# Antibody edits against a Hyphomonas DUF4242 protein

The target is a DUF4242 domain-containing protein from Hyphomonas sp.: MTEQRFTIHQTGSTQELDAIHRALADEPAITAIVEESGRHYSVPDGDDLPEWTALRVYCQTDGDVAAFMDALRHRLAERLGWQVVNEVTFASF

The starting antibody Fv, numbered sequentially along its heavy (HC) and light (LC) chains: VH: EVQLVESGGGLVQPGGSLRLSCAASGLTLSGDNMRWVRQAPGKGLEWVSLIYGESLISYADSVKGRFIISRHNSKNILYLQMNSLRAEDTAVYFCARLSRRNALDVWGQGTAVTVSA VL: DIQLTQSPSFLSASVGDRVTITCRASQGVFDLLAWYQQKPGRAPKLLIYAASSLQSGVPSRFSGSGSGTVFTLTISSLQPEDFATYYCQQNFTRSATFGQGTKLEIK

Computed backbone of the complex, before any changes:
């Protein structure tokens, strides 16, 4: 088993990420989740730019993290529906 | 504006039981990762138990089988049922929230438990 | 379980001094390390999360650094209200362990 991490992120709304965060509690391979947020700057002020929110997900797995992420996406879709899972982006480091 | 208030501590003999309560305001316990942490007199901090979501419950090895964490969602109260108490369980018990940034950002003031013959 | 060892265990310093406390983990915890301040008779207070991020409301004289197994907490100019015990905590595993603490005494 190796220590792995990846992100699940969403721009604007956080509703789908909140549901995913709660569902991740049931995943035994996931050891920690860290929420981060920021803004994309396209003007000097940046006050009205859309926020992004990301979950940095830490896990211990005996496989490739990409395979774990794909299997996790399908398990989350079974629980929450694809209408939730399709609103977020999974990315490896 | 977020507060956690522990109660239920006291003096108990070895082998006895106590139930600690942690009343929450400004947060909804069913939506948060909640922890019990204890501190023996003159000693450091030791995590005891956690509860998050519907099914994530975990205990430190030193209390497993003797302590039971639970919550009452409509009352917004976290509990720690402590059974078969031992002298080494003597401590101040804190409830705390693990933030979405993965750190204990809200703590209660603690409730003292003394296990003594 | 992941063991955290703080050094030093006790520290005496004067107002205005720069103070550094080290936390060493028995295995890698990425940047999932927090620092807490605890004054006698009180609950701990979060200072630093994710190894280096300053918690809201914490004075900027506090800073954290490190990743993997070695982490430091620095107070750039010690103030009288900084008399306290400081704890590191790893939050990588569910059994989130604490260091043994560093007691800081002000001369």
């Amino acid at each position: 088993m190796t220590e792995q991490r990846f992100t699940i992120h969403q721009t604007g709304s956080t509703q789908e990420l909140d549901a995913i965060h709660r569902a991740l509690a049931d995943e035994p391979a996931i050891t920690a989740i860290v929420e981060e947020s920021g803004r994309h700057y396209s003007v000097p002020d940046g006050d009205d730019l859309p926020e992004w929110t990301a979950l940095r997900v830490y896990c211990q797995t005996d496989g490739d993290v990409a395979a774990f992420m794909d299997a996790l996406r399908h398990r989350l879709a079974e629980r929450l529906g694809w209408q939730v899972v399709n609103e977020v982006t999974f990315a490896s480091f | 504006e977020v507060q956690l208030v522990e109660s239920g501590g006291g003096l108990v003999q070895p082998g006895g039981s106590l139930r600690l309560s942690c009343a929450a305001s400004g947060l909804t316990l069913s939506g948060d990762n909640m922890r019990w942490v204890r501190q023996a007199p003159g000693k450091g901090l030791e995590w005891v138990s956690l509860i998050y979501g519907e099914s994530l419950i975990s205990y430190a090895d030193s209390v497993k089988g003797r302590f039971i964490i639970s919550r009452h969602n409509s009352k917004n109260i976290l509990y720690l049922q402590m059974n078969s108490l031992r002298a080494e369980d003597t401590a101040v018990y804190f409830c705390a929230r693990l933030s979405r940034r993965n750190a204990l950002d809200v703590w209660g003031q603690g409730t003292a438990v003394t296990v003594s013959a | 379980d992941i063991q955290l060892t703080q050094s030093p265990s006790f520290l005496s310093a004067s107002v205005g001094d720069r103070v550094t406390i080290t936390c060493r983990a028995s295995q890698g915890v990425f940047d999932l390390l927090a620092w807490y301040q605890q004054k006698p008779g009180r609950a701990p207070k979060l200072l630093i999360y994710a190894a280096s991020s300053l918690q809201s409301g914490v004075p900027s004289r506090f800073s954290g650094s490190g990743s993997g197994t070695v982490f430091t907490l620095t107070i750039s100019s010690l103030q009288p209200e900084d008399f306290a015990t400081y704890y590191c905590q790893q939050n990588f595993t569910r059994s989130a362990t604490f260091g043994q603490g560093t007691k800081l005494e002000i001369k």

All structures and outcomes here are computed predictions rather than measurements.

## Mutant 1

Problem: HC Arg100 forms salt bridges with target Asp18 and Glu35 and rests against target His21, while HC Arg101 grazes target Val34 and Glu35. With HC Arg100→Asn and Arg101→Trp, how would affinity compare?

Solution: Predicted affinity is far lower, and no reliable binding pose emerges. Neutral asparagine cannot form those salt bridges, a likely cause, although the bulky tryptophan may contribute.

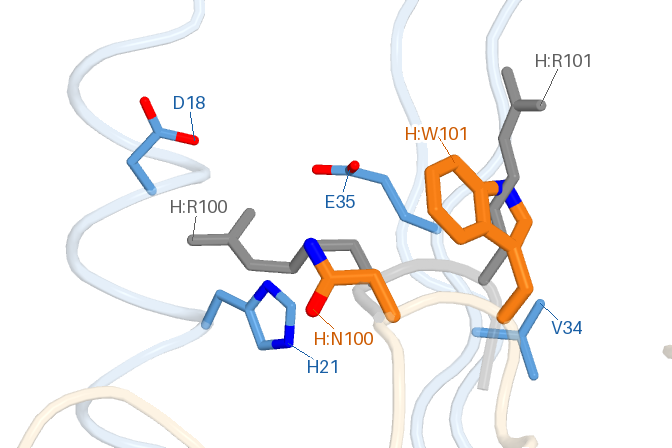
HC Arg100→Asn and Arg101→Trp, with old side chains gray, new ones orange, and target Asp18, His21, Val34 and Glu35 blue. Each close-up shows one of several predicted models, with close polar atoms joined by dashes; the text follows the consensus of the predictions, so the two can differ.

## Mutant 2

Problem: Beside those same arginines, HC Asn102 touches target Val34. Would HC Arg100→Lys, Arg101→Ser and Asn102→Asp tighten or loosen the grip?

Solution: The predicted grip loosens greatly, leaving the pose uncertain. Lysine stays positive, but the loop's net charge falls, which probably suits this acidic patch poorly.

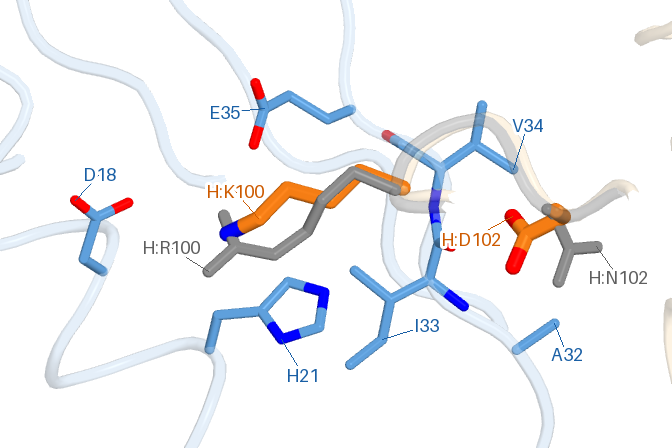
HC Arg100→Lys and Asn102→Asp, overlaid on the earlier pose near target Asp18, Val34 and Glu35.

## Mutant 3

Problem: HC Arg100 pairs with two target acids, and LC Leu32 lies against target Tyr58. Is HC Arg100→Tyr with LC Leu32→Gly worth making for tighter binding?

Solution: No, it is predicted to bind far worse, with no dependable pose. Tyrosine lacks the charge and glycine has no side chain, so both sites plausibly suffer.

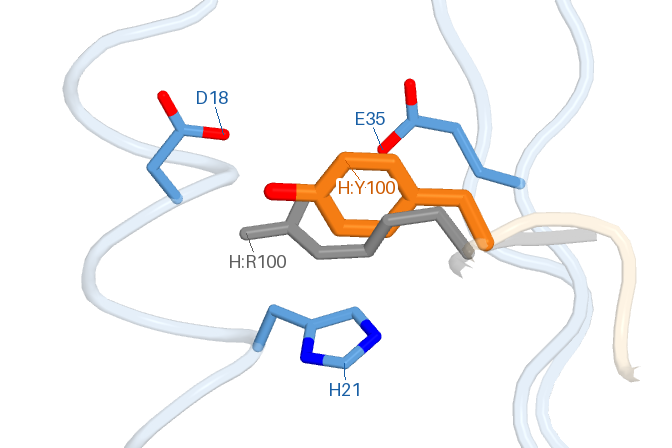
HC Arg100→Tyr, overlaid on the earlier pose near target Asp18, His21 and Glu35.

## Mutant 4

Problem: HC Tyr52 hydrogen-bonds to target His21 and touches target Ala25, while LC Leu32 meets target Tyr58. Say we introduce HC Tyr52→Leu and LC Leu32→Lys. Gain, loss or no real change?

Solution: A large predicted loss, without a settled pose. Leucine cannot supply the hydrogen bond, and lysine may bring unwelcome positive charge near target Arg56.

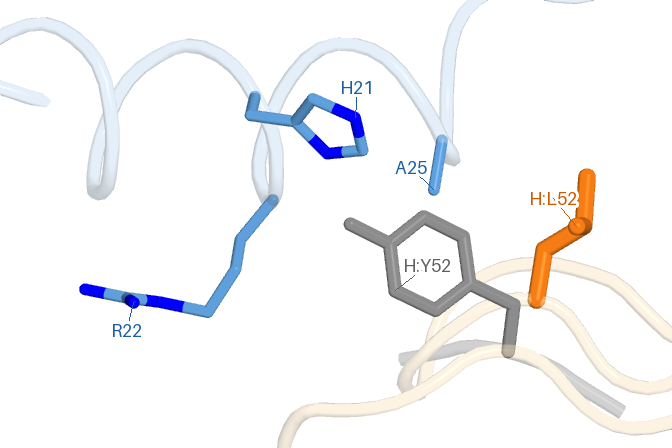
HC Tyr52→Leu, overlaid on the earlier pose near target His21, Arg22 and Ala25.

## Mutant 5

Problem: HC Arg100 holds the target's acid pair, LC Leu32 touches target Tyr58, and LC Arg94 hydrogen-bonds to the target backbone at Glu27 and Ile30. After HC Arg100→Asp with LC Leu32→Phe and Arg94→Asp, how well does the antibody bind?

Solution: Far less well, by prediction, and its placement is unclear. An aspartate facing target Asp18 and Glu35 probably turns attraction into repulsion.

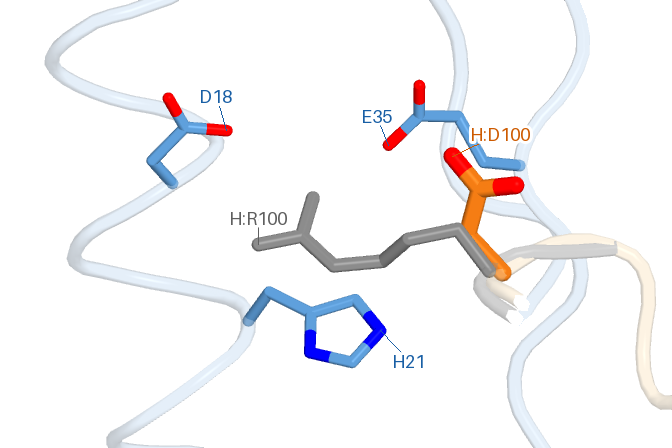
HC Arg100→Asp, overlaid on the earlier pose near target Asp18, His21 and Glu35.

## Mutant 6

Problem: LC Phe30 lies against target Glu3, Arg5 and Tyr58. LC Phe92 touches target Glu3 and Tyr58, and its backbone hydrogen-bonds to target Thr31. How would LC Phe30→Asp and Phe92→Leu change affinity?

Solution: Predicted affinity is higher, and this mutant replaces the starting design as the current lead. LC Asp30 forms salt bridges with target Arg5 and Arg56 and hydrogen-bonds to target Tyr58, a bond LC Asp31 gives up. LC Leu92 keeps the old contacts. Charge pairing is the likely benefit, though neither edit is tested alone.

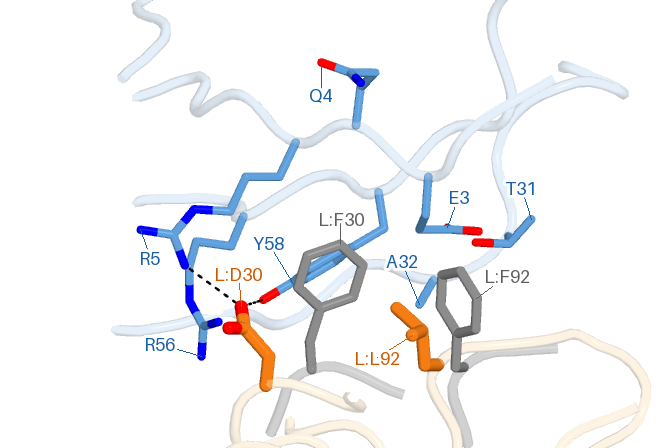
LC Phe30→Asp and Phe92→Leu near target Glu3, Arg5, Thr31, Arg56 and Tyr58.

## Mutant 7

Problem: HC Arg100 and LC Asp30 each pair with two oppositely charged target residues. Would HC Arg100→His and LC Asp30→Asn strengthen or weaken the hold?

Solution: The modelled hold weakens sharply, with no trustworthy pose. Histidine is mostly neutral and asparagine is uncharged, so both sets of salt bridges probably disappear.

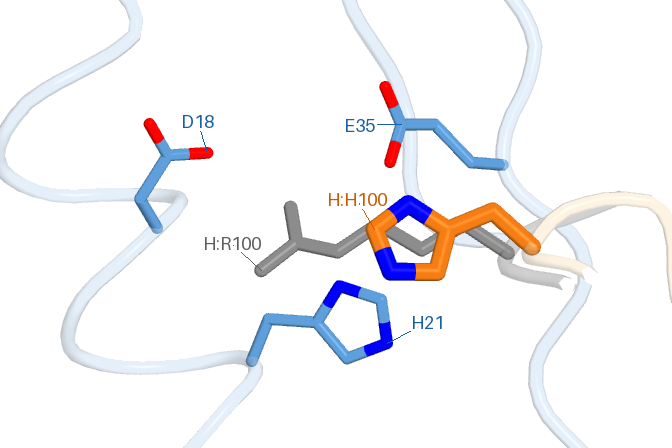
HC Arg100→His near target Asp18, His21 and Glu35.

## Mutant 8

Problem: HC Asn102 touches target Val34, and LC Leu32 now touches target Val34 and Tyr58. Is HC Asn102→Thr with LC Leu32→Ile worth synthesizing?

Solution: No, predicted binding is far worse. Both new residues keep those contacts, but LC Asp30 loses its salt bridge to target Arg56. Side chains that branch next to the backbone may shift the loops, although the contacts only partly explain so large a drop.

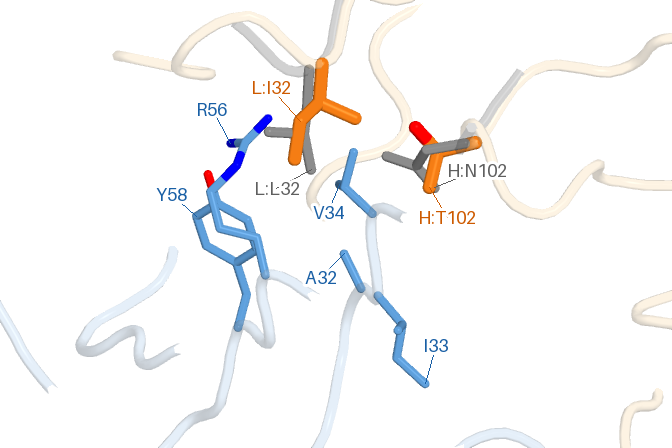
HC Asn102→Thr and LC Leu32→Ile near target Val34, Arg56 and Tyr58.

## Mutant 9

Problem: HC Tyr52 contacts target His21 and Ala25, LC Asn91 grazes target Ala32, and LC Arg94 hydrogen-bonds to the target backbone at Glu27, Pro28 and Ile30. Do HC Tyr52→Asn, LC Asn91→Thr and LC Arg94→Lys bring a gain, a loss or neither?

Solution: A predicted gain, and all three join the current lead. HC Asn52 keeps only target Ala25, LC Lys94 bonds only to the backbone of target Pro28, and LC Thr91 makes little contact. However, HC Leu56 now meets target Asp26 and Pro28, and HC Arg100 hydrogen-bonds to target His21. Smaller side chains may let their neighbors settle closer.

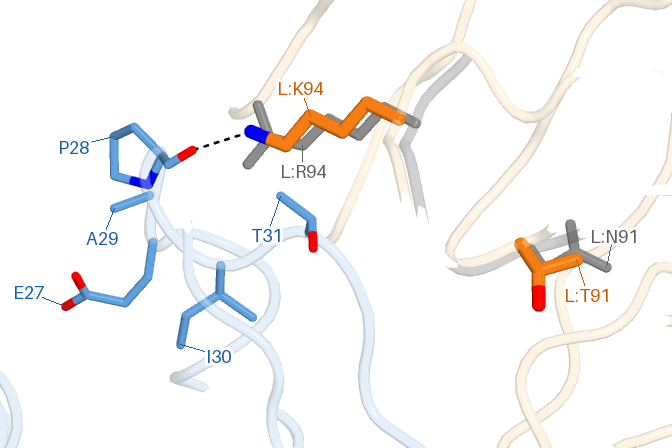
LC Arg94→Lys and Asn91→Thr near target Glu27, Pro28, Ile30 and Thr31.

## Mutant 10

Problem: LC Asp30 pairs with target Arg5 and Arg56, and LC Leu32 rests on target Tyr58. How well does the antibody bind after LC Asp30→Asn and Leu32→Lys?

Solution: It is expected to bind much less well, and no clear pose results. Removing an acid and adding a base probably sets this loop against the target's arginines.

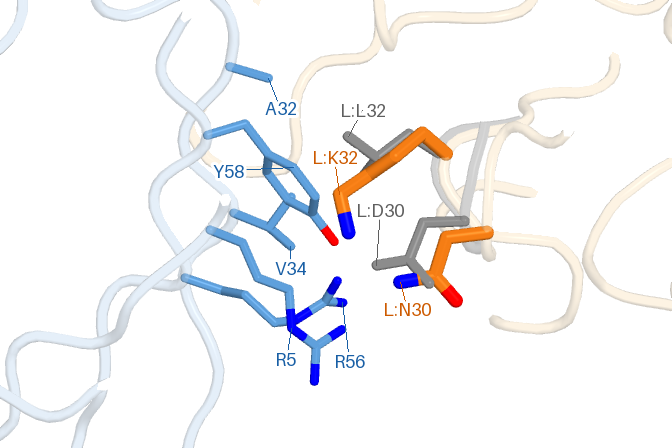
LC Asp30→Asn and Leu32→Lys, overlaid on the earlier pose near target Arg5, Arg56 and Tyr58.

## Mutant 11

Problem: The HC Ser55 backbone hydrogen-bonds to target Asp26, and LC Asp30 engages target Arg5, Arg56 and Tyr58. Imagine HC Ser55→Arg with LC Asp30→His. How would affinity compare with the current lead's?

Solution: Computed affinity is lower. LC His30 hydrogen-bonds to target Glu3 but makes neither salt bridge. HC Arg55 keeps the backbone bond yet sits near target Arg79. Lost attraction and added repulsion may both count.

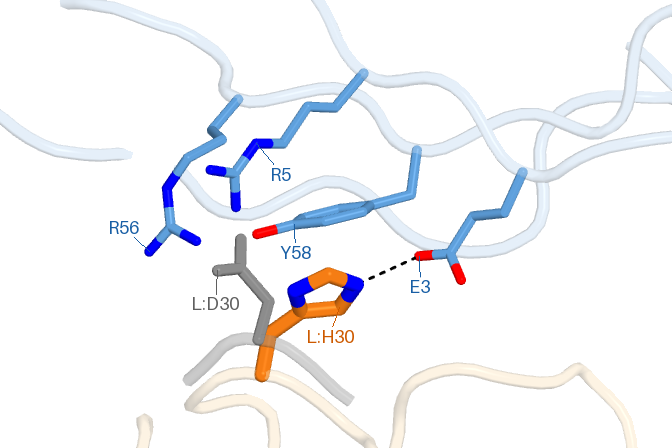
LC Asp30→His near target Glu3, Arg5, Arg56 and Tyr58.

## Mutant 12

Problem: HC Arg100 bonds to target Asp18, His21 and Glu35, and LC Leu92 contacts target Glu3, Thr31 and Tyr58. Would HC Arg100→Lys and LC Leu92→Phe tighten or loosen the grip?

Solution: They are predicted to loosen it. Lysine keeps the salt bridge to target Asp18 but loses the one to target Glu35 and the hydrogen bond to target His21. LC Phe92 lacks the backbone bond to target Thr31, and LC Asp30 loses its bridge to target Arg56. Lysine's single amine probably cannot span as many partners as arginine's broad tip.

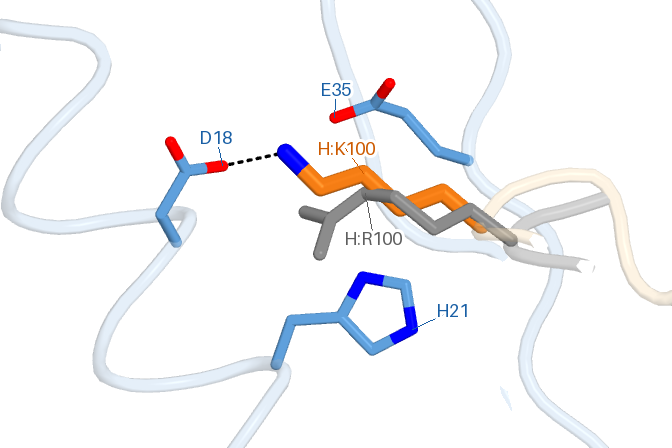
HC Arg100→Lys near target Asp18, His21 and Glu35.

## Mutant 13

Problem: HC Gly31 has no lasting target contact, and HC Leu56 rests on target Asp26 and Pro28. Is HC Gly31→Asn with Leu56→Val worth making?

Solution: Yes, predicted binding improves, and both edits enter the current lead. HC Val56 keeps both contacts, while HC Asn31 still makes no steady one. HC Ser55 adds a hydrogen bond to target Asp26, and LC Leu92 reaches target Met1. The shorter valine may seat its loop better, though an indirect effect of the asparagine is possible.

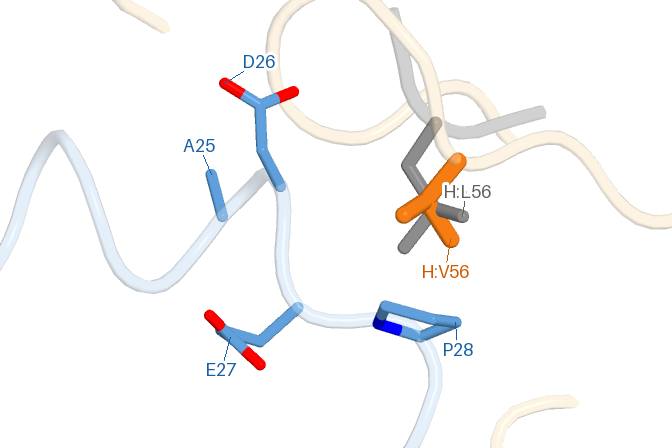
HC Leu56→Val near target Ala25, Asp26, Glu27 and Pro28.

## Mutant 14

Problem: HC Gly53 skims target Ala25 and Asp26, HC Asn102 now lies against target Ala32 and Ile33, and LC Leu32 meets target Tyr58. Say we make HC Gly53→Asp, HC Asn102→His and LC Leu32→Phe. Gain, loss or no real change?

Solution: A large computed loss, with the pose unresolved. The new acid may repel target Asp26, and the two rings may crowd the interface.

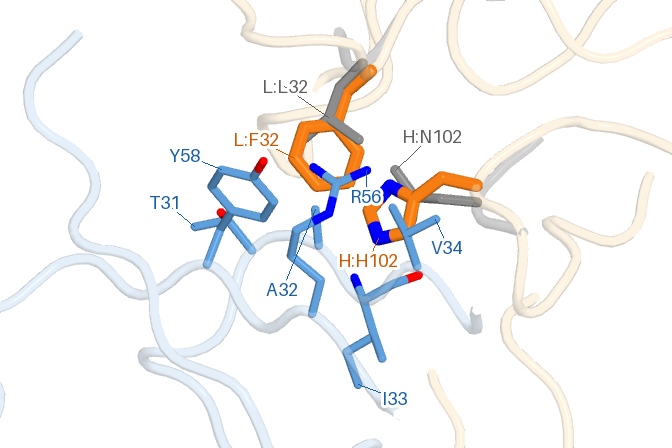
HC Asn102→His and LC Leu32→Phe, overlaid on the earlier pose near target Ala32, Ile33 and Tyr58.

## Mutant 15

Problem: HC Asn52 touches target Ala25, and HC Val56 touches target Asp26 and Pro28. After HC Asn52→Val and Val56→Thr, how well does the antibody bind?

Solution: Less well, by prediction. HC Val52 keeps its contact, but HC Thr56 trades its packing for a hydrogen bond to the backbone of target Ala25, and LC Leu92 leaves target Met1. Nonpolar contact with target Pro28 may be worth more than the new bond.

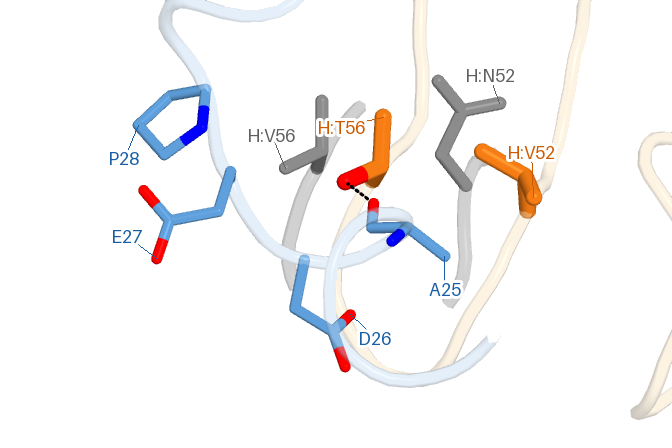
HC Asn52→Val and Val56→Thr near target Ala25, Asp26 and Pro28.

## Mutant 16

Problem: HC Asn52 touches target Ala25, HC Ser55 hydrogen-bonds to target Asp26, and HC Arg100 holds the target's acid pair. How would affinity compare after HC Asn52→Ser, Ser55→Gly and Arg100→Val?

Solution: Modelled affinity is far lower, without a credible pose. Valine cannot form salt bridges and glycine has no hydroxyl, so lost polar bonds are the likely cause.

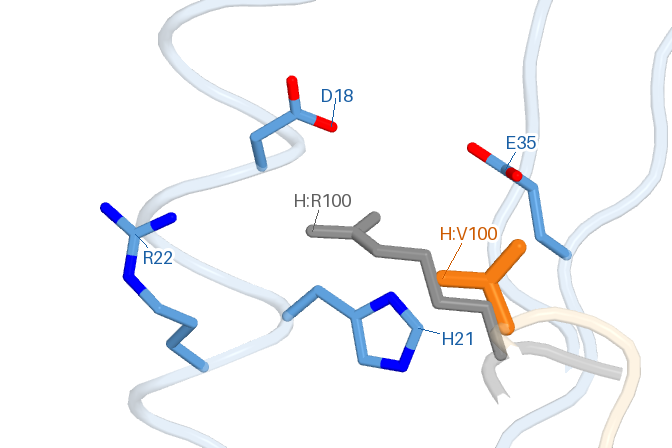
HC Arg100→Val near target Asp18, His21, Arg22 and Glu35.

## Mutant 17

Problem: LC Gly28 only brushes target Met1, as LC Thr91 does target Thr31 and Ala32. Would LC Gly28→Ala and Thr91→Ile tighten or loosen the hold?

Solution: The predicted hold loosens greatly, though neither new residue makes much contact. Elsewhere, contacts grow around target Ala32 to Val34, but HC Asn52 leaves target Ala25, HC Ser55 loses a hydrogen bond to target Asp26, and HC Arg100 loses its backbone bond to target Glu35. The added bulk may shift how the whole antibody sits.

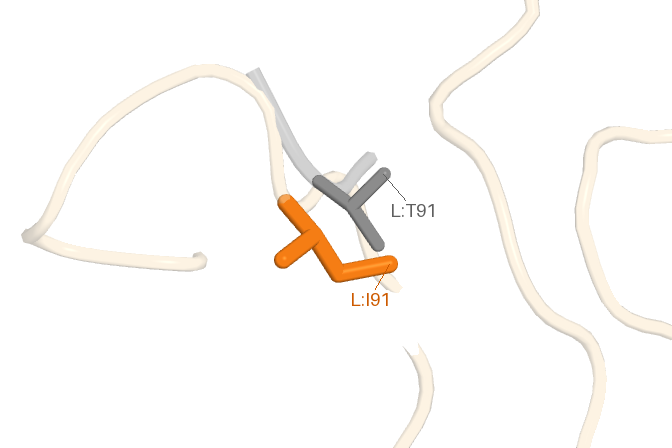
LC Thr91→Ile, with no target residue close enough to draw.

## Mutant 18

Problem: HC Arg100 bonds to target Asp18, His21 and Glu35, while HC Arg101 skims target Ile33 to Glu35. Is HC Arg100→Phe with Arg101→Ser worth synthesizing?

Solution: No, it is predicted to bind far worse. HC Phe100 only rests against target His21, and HC Ser101 has no steady contact. Packing apparently cannot replace the salt bridges and hydrogen bonds.

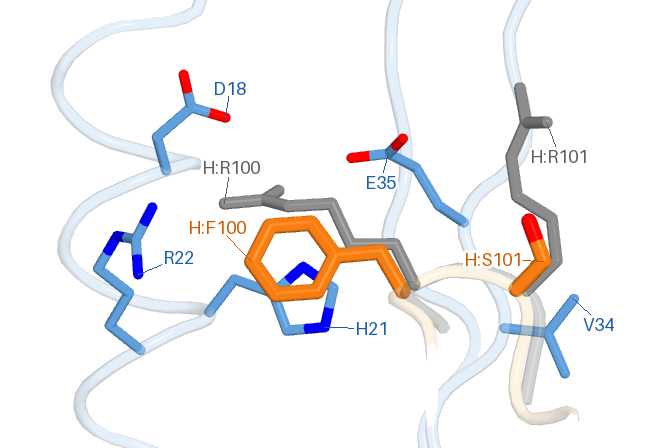
HC Arg100→Phe and Arg101→Ser near target Asp18, His21, Val34 and Glu35.

## The resulting design

Mutant 13 is the best overall and is predicted to bind far better than the start. It carries HC Gly31→Asn, Tyr52→Asn and Leu56→Val, with LC Phe30→Asp, Asn91→Thr, Phe92→Leu and Arg94→Lys.

Its sequence: VH: EVQLVESGGGLVQPGGSLRLSCAASGLTLSNDNMRWVRQAPGKGLEWVSLINGESVISYADSVKGRFIISRHNSKNILYLQMNSLRAEDTAVYFCARLSRRNALDVWGQGTAVTVSA VL: DIQLTQSPSFLSASVGDRVTITCRASQGVDDLLAWYQQKPGRAPKLLIYAASSLQSGVPSRFSGSGSGTVFTLTISSLQPEDFATYYCQQTLTKSATFGQGTKLEIK

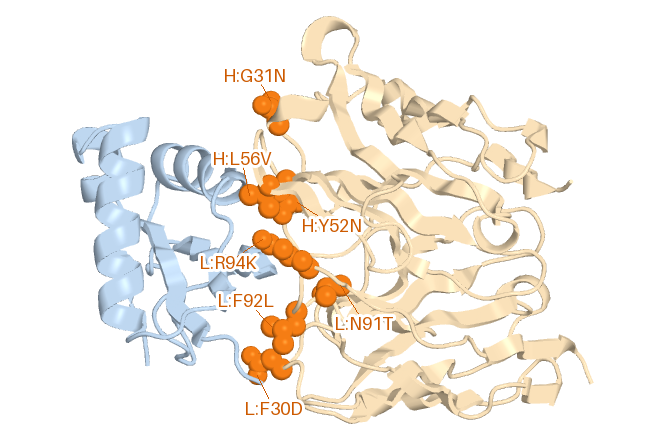
The final complex, with the target pale blue, the binder pale orange and side chains that differ from the start as orange spheres.

## What this target wants

The predictions favor matching two charged patches: arginine at HC 100 for target Asp18, His21 and Glu35, and aspartates at LC 30 and 31 for the patch around target Arg5 and Arg56. They also favor leucines at LC 32 and 92 against target Tyr58. Along target Ala25 to Pro28, the preferred set is a compact HC Asn52, a hydrogen-bonding HC Ser55, a small nonpolar HC Val56 and LC Lys94 reaching the backbone. HC Asn102 supplies a small, neutral side chain against target Ala32 and Ile33.

The predictions argue against replacing HC Arg100, even with lysine, neutralizing LC Asp30, changing LC Leu32 or HC Asn102, or adding bulk at LC 28 and 91. Because every mutant combines edits, these single-position preferences are inferences, best supported at HC Arg100.